The target was the OTU domain of mouse OTU domain-containing protein 4: LYRKLVAKDGSCLFRAVAEQVLHSQSRHVEVRMACIRYLRENREKFEAFIEGSFEEYLKRLENPQEWVGQVEISALSLMYRKDFVIYQEPNVSPSHVTENNFPEKVLLCFSNGNHYDIVYPI

The starting antibody Fv, with each chain numbered sequentially: VH: EVQLVQSGAEVKKPGSSVKVSCKASGGTFRDYAISWVRQAPGQGLEWMGGIILKYGTTNYAQKFQGRVTITADESTSTAYMELSSLRSEDTAVYYCARGHEDDGPLTLSWGQGTLVTVSS VL: NFMLTQPHSVSESPGKTVTISCTRSSGKIILYNVYWYQQRPGSAPTTVIYRFNERPSGVPDRFSGSIDSSSNSASLTISGLKTEDEADYYCQSLGHNRRTGVFGGGTKLTVL

Backbone model:
Amino acid sequence: LYRKLVAKDGSCLFRAVAEQVLHSQSRHVEVRMACIRYLRENREKFEAFIEGSFEEYLKRLENPQEWVGQVEISALSLMYRKDFVIYQEPNVSPSHVTENNFPEKVLLCFSNGNHYDIVYPI
Amino acid sequence: EVQLVQSGAEVKKPGSSVKVSCKASGGTFRDYAISWVRQAPGQGLEWMGGIILKYGTTNYAQKFQGRVTITADESTSTAYMELSSLRSEDTAVYYCARGHEDDGPLTLSWGQGTLVTVSS
Amino acid sequence: NFMLTQPHSVSESPGKTVTISCTRSSGKIILYNVYWYQQRPGSAPTTVIYRFNERPSGVPDRFSGSIDSSSNSASLTISGLKTEDEADYYCQSLGHNRRTGVFGGGTKLTVL
Repeated sequence: LYRKLVAKDGSCLFRAVAEQVLHSQSRHVEVRMACIRYLRENREKFEAFIEGSFEEYLKRLENPQEWVGQVEISALSLMYRKDFVIYQEPNVSPSHVTENNFPEKVLLCFSNGNHYDIVYPI
Repeated sequence: EVQLVQSGAEVKKPGSSVKVSCKASGGTFRDYAISWVRQAPGQGLEWMGGIILKYGTTNYAQKFQGRVTITADESTSTAYMELSSLRSEDTAVYYCARGHEDDGPLTLSWGQGTLVTVSS
Repeated sequence: NFMLTQPHSVSESPGKTVTISCTRSSGKIILYNVYWYQQRPGSAPTTVIYRFNERPSGVPDRFSGSIDSSSNSASLTISGLKTEDEADYYCQSLGHNRRTGVFGGGTKLTVL
């Protein structure tokens, strides 16, 4: 496995996904907005996992400083039909964050508790 | 090294308010996330709320929403926590705590604590 | 909307190793960061582990942190226990939106 670095900012997960599905990290805003649209269109599926107002949550998610959690990753998995697998360190078993049984996967390395880089098979 | 120095102990009556200050030194104040955490006698740590100074964004634990106000003054590098409508169960040590904005309310440095006693 | 569960107490002899768990009830723990705090009696807490497994300057390398994905937990491990390690230990993780911080209930470590 090898790691491809992602710009360290508040949008790093969306940058990683943008590279994997749109082939350019620079299109991360497009991925974020698509995710927000998907969540809004599928409110009944996701609202139970959100604290407080669902619409306020979505408005905050438009801010590039807002992070991505389980709800957003689950949405992105369904949107792009890819399961998310996260590596912490070399020689540590990865975490399967989604289990939708999709044939394709998004492989990420999570570091410092707040940053994702892309992982590719050698 | 970041240091956090809090205002002194206070004795308050039920129904009043308290405002605790937390002066930071070291580092760049605007890059901080400041949290307020309390600990009642014999109890665990309880996160009350915090502020991300770069954006002025405040967040509060649901339990304290409506009673707590967190503010900051960049010119003095000082954060404040005000808790209103005090009750006897608000007797606790109140800590300010600092982390990097990237980690939100997660804490690297702690103030010394401020004892607030609420009694008749 | 979620809990961080720690054992209420643990005890072990000097020189031995202890592990304190912190289990998250909702959302994969790897997504939400974990810090560990030590609080000796009468003192303010201090940070002993940040970002799952990093040590602040001045924290001995006998303190370590880890994650177990299968149990959705983080752990603090203290090897070579010393009597000075007797303290309360708290984990903290981010709420769902990463803007709120939630503490575990705390673990009292007794060194016998």

All structures and outcomes here were predicted rather than measured, and real binding may differ.

## Round 1

According to the structural model, heavy-chain Y55R with light-chain R98G decreased binding, so the starting design remained the current lead. Light-chain R98 had rested against target W67 and hydrogen-bonded to the backbone of target G113. Glycine, having no side chain, lost the bond and only grazed the tryptophan. Heavy-chain position 55 gave up just a faint touch on target Q65. R98G therefore seemed the likelier cause, though neither swap was tested alone.

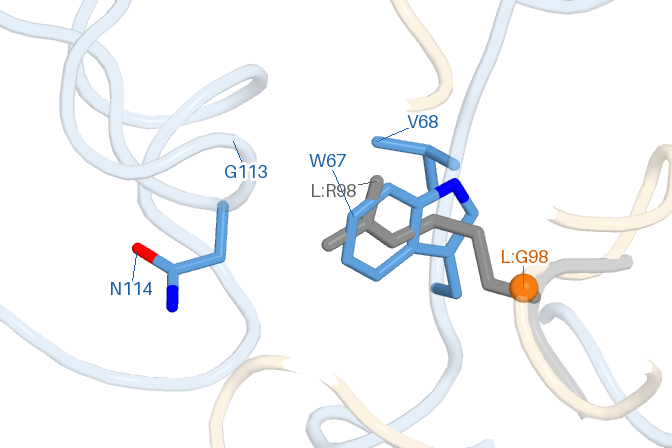
Light-chain R98G, with the old residue in gray, the new in orange, and target W67, V68, G113 and N114 in blue. Throughout, dashed lines are the polar contacts of just the one model drawn; the text counts only contacts that most of the models share.

## Round 2

The pair light-chain S26Y and N97S was predicted to outperform the current lead, and both swaps were carried forward. Light-chain S26, in CDR-L1, had made no lasting contact, whereas the tyrosine lay against target F49, Q70 and V71. A large aromatic ring can cover nonpolar surface beyond a serine's reach, which plausibly helped. Light-chain position 97 touched the target only lightly before and after, while neighboring light-chain H96 gained contact with target I50.

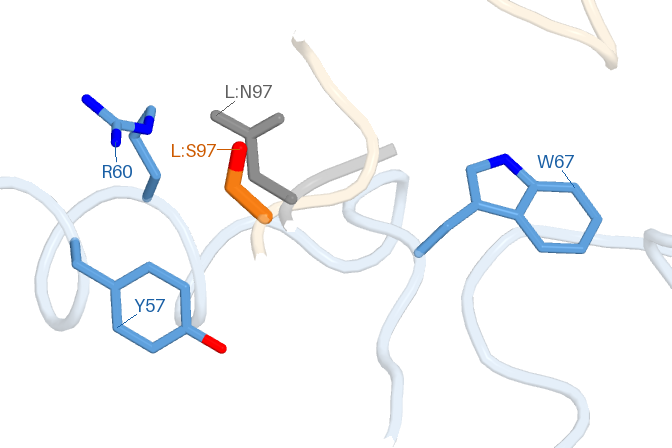
Light-chain N97S near target Y57, R60 and W67.

## Round 3

Bearing heavy-chain Y55R and light-chain K28N, the binder was expected to bind more strongly, and it became the current lead. The contacts did not explain the gain. Light-chain N28 kept the lysine's backbone hydrogen bond to target Q70 and its packing against target V97, while heavy-chain R55 found no stable partner. Since Y55R had now appeared in a winning pair, the case against light-chain R98G in round 1 grew stronger.

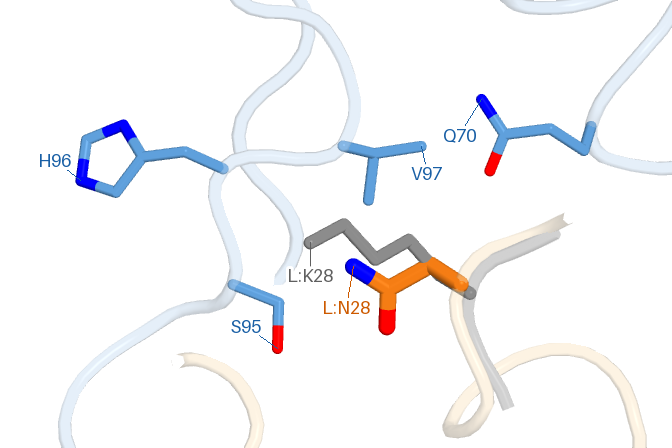
Light-chain K28N beside target Q70, S95, H96 and V97.

## Round 4

All told, the variant with heavy-chain I34M, I52M and E101D and light-chain F52N bound slightly more strongly in the prediction, and all four swaps were kept. None of the heavy-chain positions engaged the target steadily, before or after, and light-chain F52N removed only a glancing contact with target Q88. Elsewhere, light-chain H96 gained a backbone hydrogen bond to target E51, and light-chain R99 settled against target R60. The small benefit may thus have been indirect.

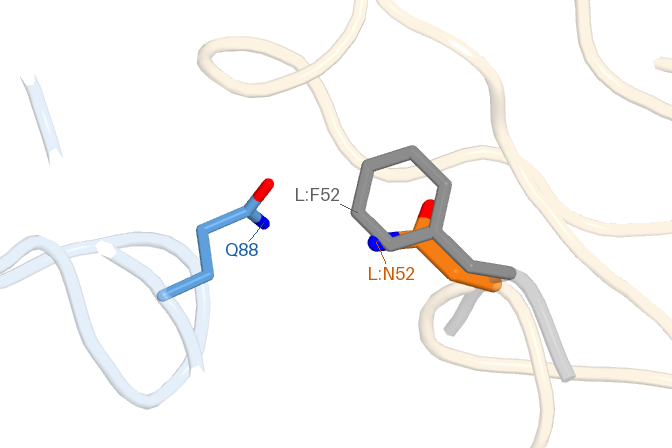
Light-chain F52N near target Q88.

## Round 5

Carrying heavy-chain T107A and L108A, the binder roughly matched the current lead in modelled binding, and the swaps were not kept. These CDR-H3 positions had no consistent hold on the target with either set of side chains, so trimming them presumably cost little. CDR-H3 often dominates antibody interfaces, but here the light chain made most of the contacts.

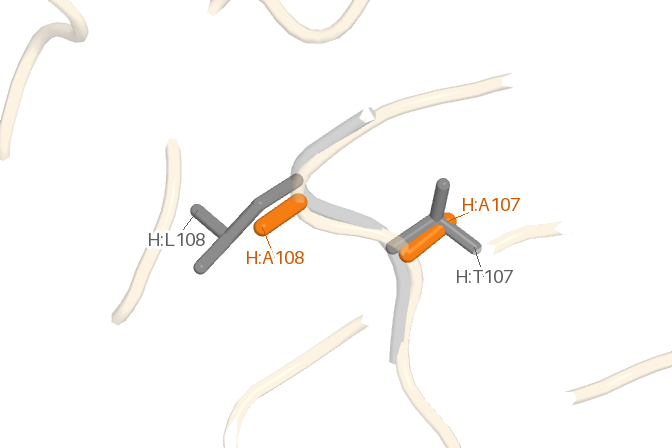
Heavy-chain T107A and L108A, with no target residue close enough to draw.

## Round 6

According to the model, heavy-chain T107A with light-chain N33G left binding essentially unaffected, and the current lead stood. Light-chain N33 had only brushed target G113, and glycine lost even that, while heavy-chain position 107 again stayed out of contact. So marginal a touch apparently contributed little.

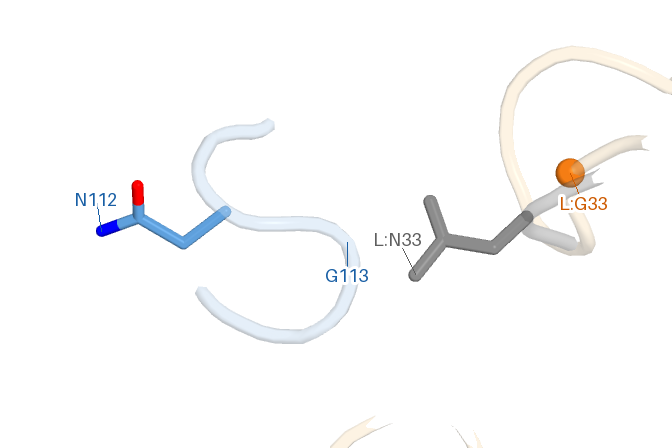
Light-chain N33G near target N112 and G113.

## Round 7

The pair light-chain N33S and T100N came out about level with the current lead in computed binding and was set aside. Light-chain S33 made no regular contact. Light-chain T100 had both packed against and hydrogen-bonded to target E51, and asparagine, also a hydrogen-bond donor, preserved the bond alone. Heavy-chain Q62 gained hydrogen bonds to target E51 and G52, while light-chain H96 lost its bond to target E51 and its contact with target V71. Gains and losses may have cancelled.

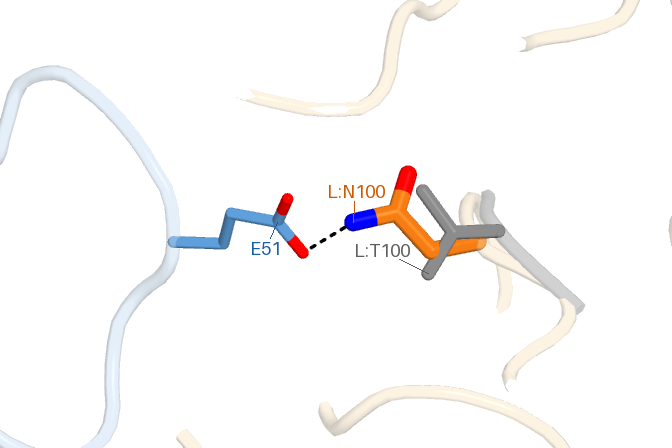
Light-chain T100N beside target E51.

## Round 8

Bearing light-chain I30Q and L31S, the binder was predicted to bind far less strongly, and both swaps were discarded. In the current lead, light-chain I30 sat against target I86, Q88 and S95, and light-chain L31 nestled among target Q70, I73, F110 and Y116. The variant could not be placed reliably on the target, so its contacts were unknown. Polar side chains probably suited this largely hydrophobic surface poorly, because burying them sacrifices favorable bonds with water. The two swaps' shares of the loss could not be separated.

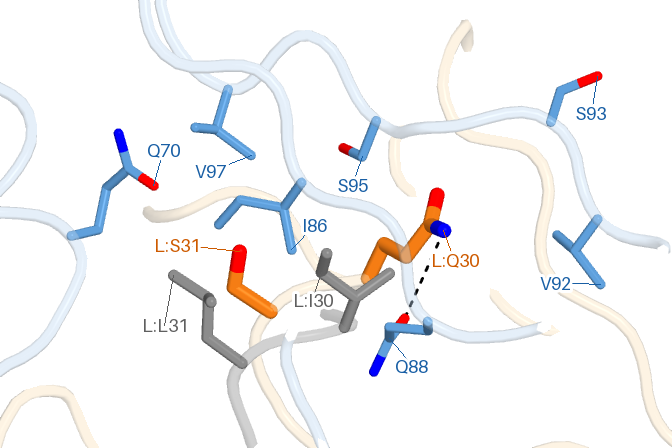
Light-chain I30Q and L31S with target residues including Q70, I86, Q88 and S95.

## Round 9

Overall, the variant with heavy-chain R55F and light-chain T100R was expected to bind much as the current lead did, and it was not adopted. In the current lead, heavy-chain R55 had come to lie against target W67, a contact that phenylalanine did not maintain. Light-chain R100 still leaned on target E51 but lacked the threonine's hydrogen bond. Neither lost interaction seemed essential, although new backbone bonds, including one from light-chain H96 to target W67, may have compensated.

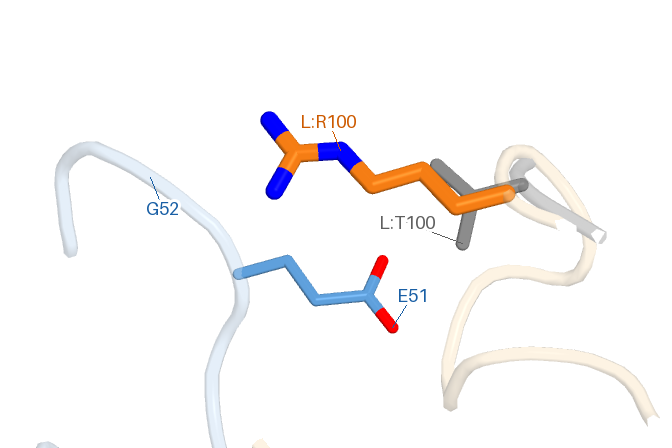
Light-chain T100R beside target E51 and G52.

## Round 10

Carrying light-chain Y26S and S97N, which reversed round 2, the binder underperformed the current lead in predicted binding, so light-chain Y26 and S97 stayed. Light-chain S26 still met target F49 but no longer reached target Q70 or V71. Light-chain N97, like the serine it replaced, only skimmed the surface. The comparison had now favored the same pair in both directions, and the contacts pointed to the tyrosine, although the two positions had changed together each time.

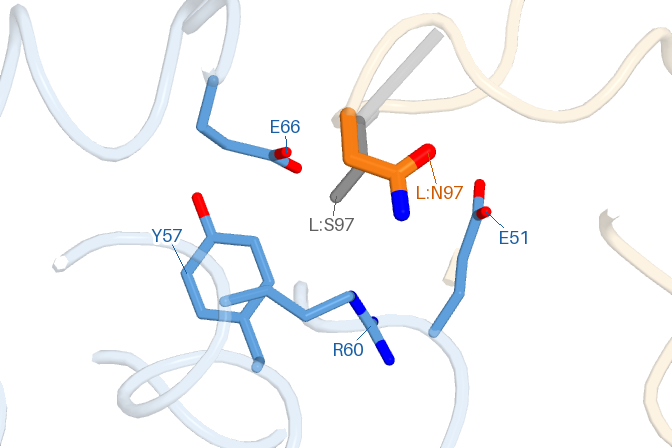
Light-chain S97N near target E51, Y57, R60 and E66.

## Round 11

According to the structural model, light-chain I30K with R99E greatly decreased binding, and the pair was dropped. Light-chain K30 formed hydrogen bonds with target Q88 and S95 but lost the isoleucine's nonpolar contact with target I86, and light-chain L31 parted from target F110.

Light-chain R99 had formed a salt bridge with target E66 while lying near the like-charged target R60. Glutamate removed that positive pairing but replaced the salt bridge with two neighboring negative charges. Lost hydrophobic packing, charge repulsion or both could have caused the decline.

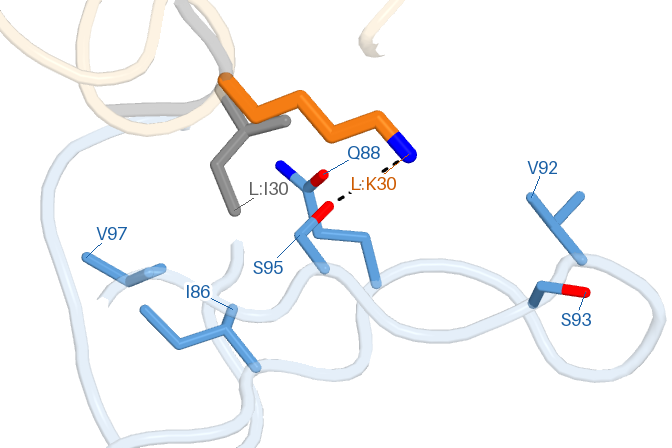
Light-chain I30K with target residues including I86, Q88 and S95.

## Round 12

The pair light-chain R99Y and T100R was computed to bind about as well as the current lead, which stayed in place. Light-chain Y99 exchanged the salt bridge to target E66 for a hydrogen bond and packed against target E66 and W67. Light-chain R100 replaced the threonine's hydrogen bond to target E51 with a salt bridge. A positive charge at light-chain position 99 thus appeared dispensable, at least with a hydrogen-bond donor there and an arginine next door.

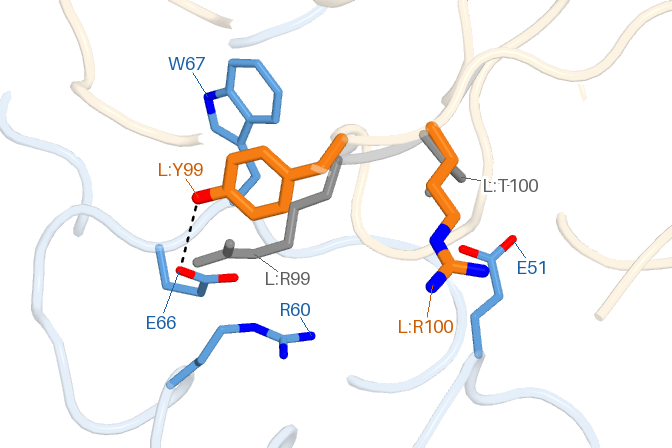
Light-chain R99Y and T100R beside target E51, R60, E66 and W67.

## Round 13

Bearing light-chain Y26N, N28I, S97Y and R98Q, the binder was expected to bind far more weakly, and none of the swaps was kept. The model found no dependable arrangement of the complex, leaving only the old contacts as clues. The set removed both the light-chain Y26 ring that covered target F49, Q70 and V71 and the light-chain R98 side chain that spanned target W67 and G113. Each had been replaced in an earlier losing round, but the other two swaps could also have contributed.

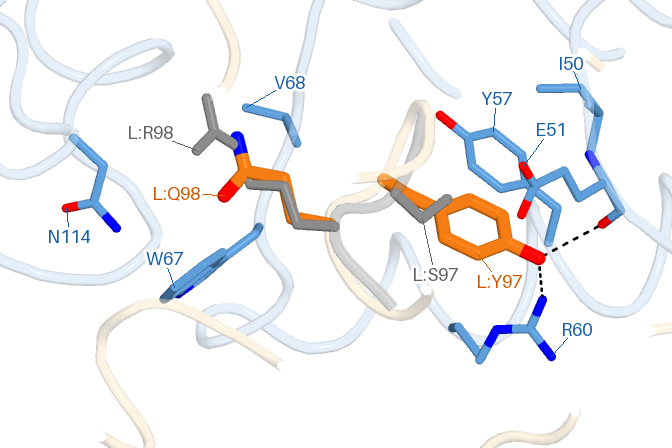
Light-chain S97Y and R98Q with target residues including E51, Y57, R60 and W67.

## Round 14

All told, the variant with heavy-chain M52F and light-chain Y26S, N28S and I30V bound much more weakly in the prediction and was rejected. Heavy-chain position 52 remained disengaged, and light-chain S28 kept the asparagine's contacts while adding a hydrogen bond to target Q70. Light-chain S26, however, only grazed target F49, and light-chain V30, one carbon smaller than isoleucine, no longer reached target I86. Light-chain L31 also lost target F110, and light-chain S69 lost target S95. As in round 11, new hydrogen bonds apparently failed to make up for lost nonpolar packing.

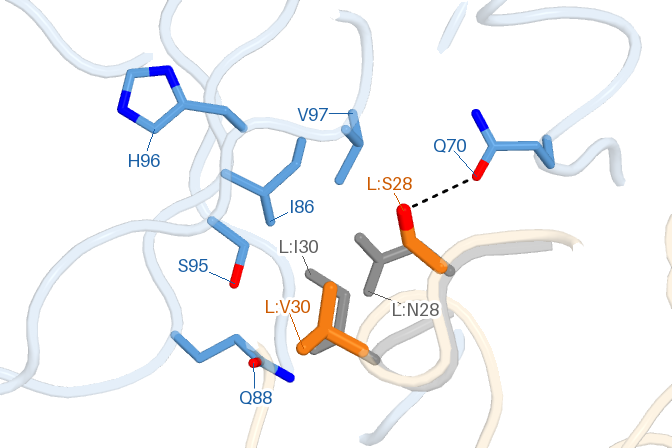
Light-chain I30V and N28S with target residues including Q70, I86, Q88 and V97.

## Round 15

Carrying heavy-chain R55M and light-chain N28L, Y32H and G95N, the binder fell far short of the current lead in modelled binding, and the swaps were discarded. No trustworthy placement on the target emerged, so the cause remained open. Light-chain N28 and Y32 had both hydrogen-bonded with target Q70, and changing them together may have unsettled CDR-L1. Light-chain G95 had hardly met target E51, but replacing a glycine can strain a loop. Heavy-chain R55, which lay against target W67, was a weaker suspect after round 9.

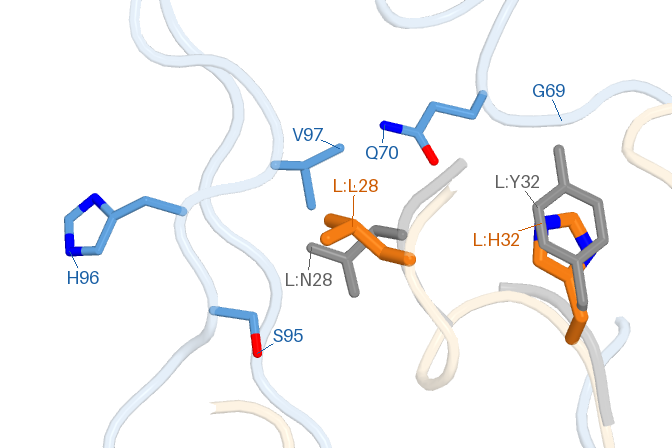
Light-chain N28L and Y32H near target G69, Q70, S95, H96 and V97.

## What the predictions favored

The best design overall came from round 4 and was predicted to bind far better than the start. It carried heavy-chain I34M, I52M, Y55R and E101D, and light-chain S26Y, K28N, F52N and N97S.

Its sequence: VH: EVQLVQSGAEVKKPGSSVKVSCKASGGTFRDYAMSWVRQAPGQGLEWMGGIMLKRGTTNYAQKFQGRVTITADESTSTAYMELSSLRSEDTAVYYCARGHDDDGPLTLSWGQGTLVTVSS VL: NFMLTQPHSVSESPGKTVTISCTRSYGNIILYNVYWYQQRPGSAPTTVIYRNNERPSGVPDRFSGSIDSSSNSASLTISGLKTEDEADYYCQSLGHSRRTGVFGGGTKLTVL

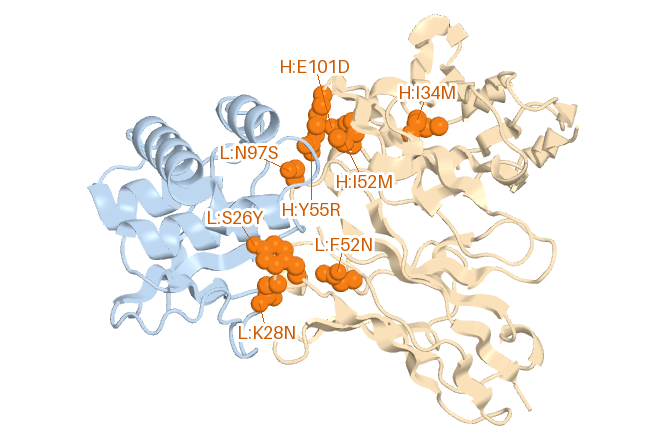
The final complex, with the target in pale blue, the binder in pale orange, and side chains that differ from the start as orange spheres.

The predictions favored an interface carried by the light chain, though every preference was inferred from swaps made in groups. In CDR-L1, they favored an aromatic Y26 against target F49 and V71, a hydrophobic I30 large enough to reach target I86, and a hydrophobic L31 against target I73, F110 and Y116. Light-chain N28 and Y32 added hydrogen bonds to target Q70.

In CDR-L3, they favored a long R98 linking target W67 and G113, and a partner for target E66 at position 99, either arginine or, alongside light-chain R100, tyrosine. Light-chain position 100 accepted threonine, asparagine or arginine opposite target E51. Light-chain H96, never swapped, packed against target Y57, G69 and V71 and bonded to target E51 and E72. Light-chain position 33 and heavy-chain positions 55, 107 and 108 were comparatively permissive.

The changes to avoid, by these predictions, were shrinking light-chain Y26, making light-chain I30 or L31 smaller or polar, shortening light-chain R98, and placing a negative charge beside target E66.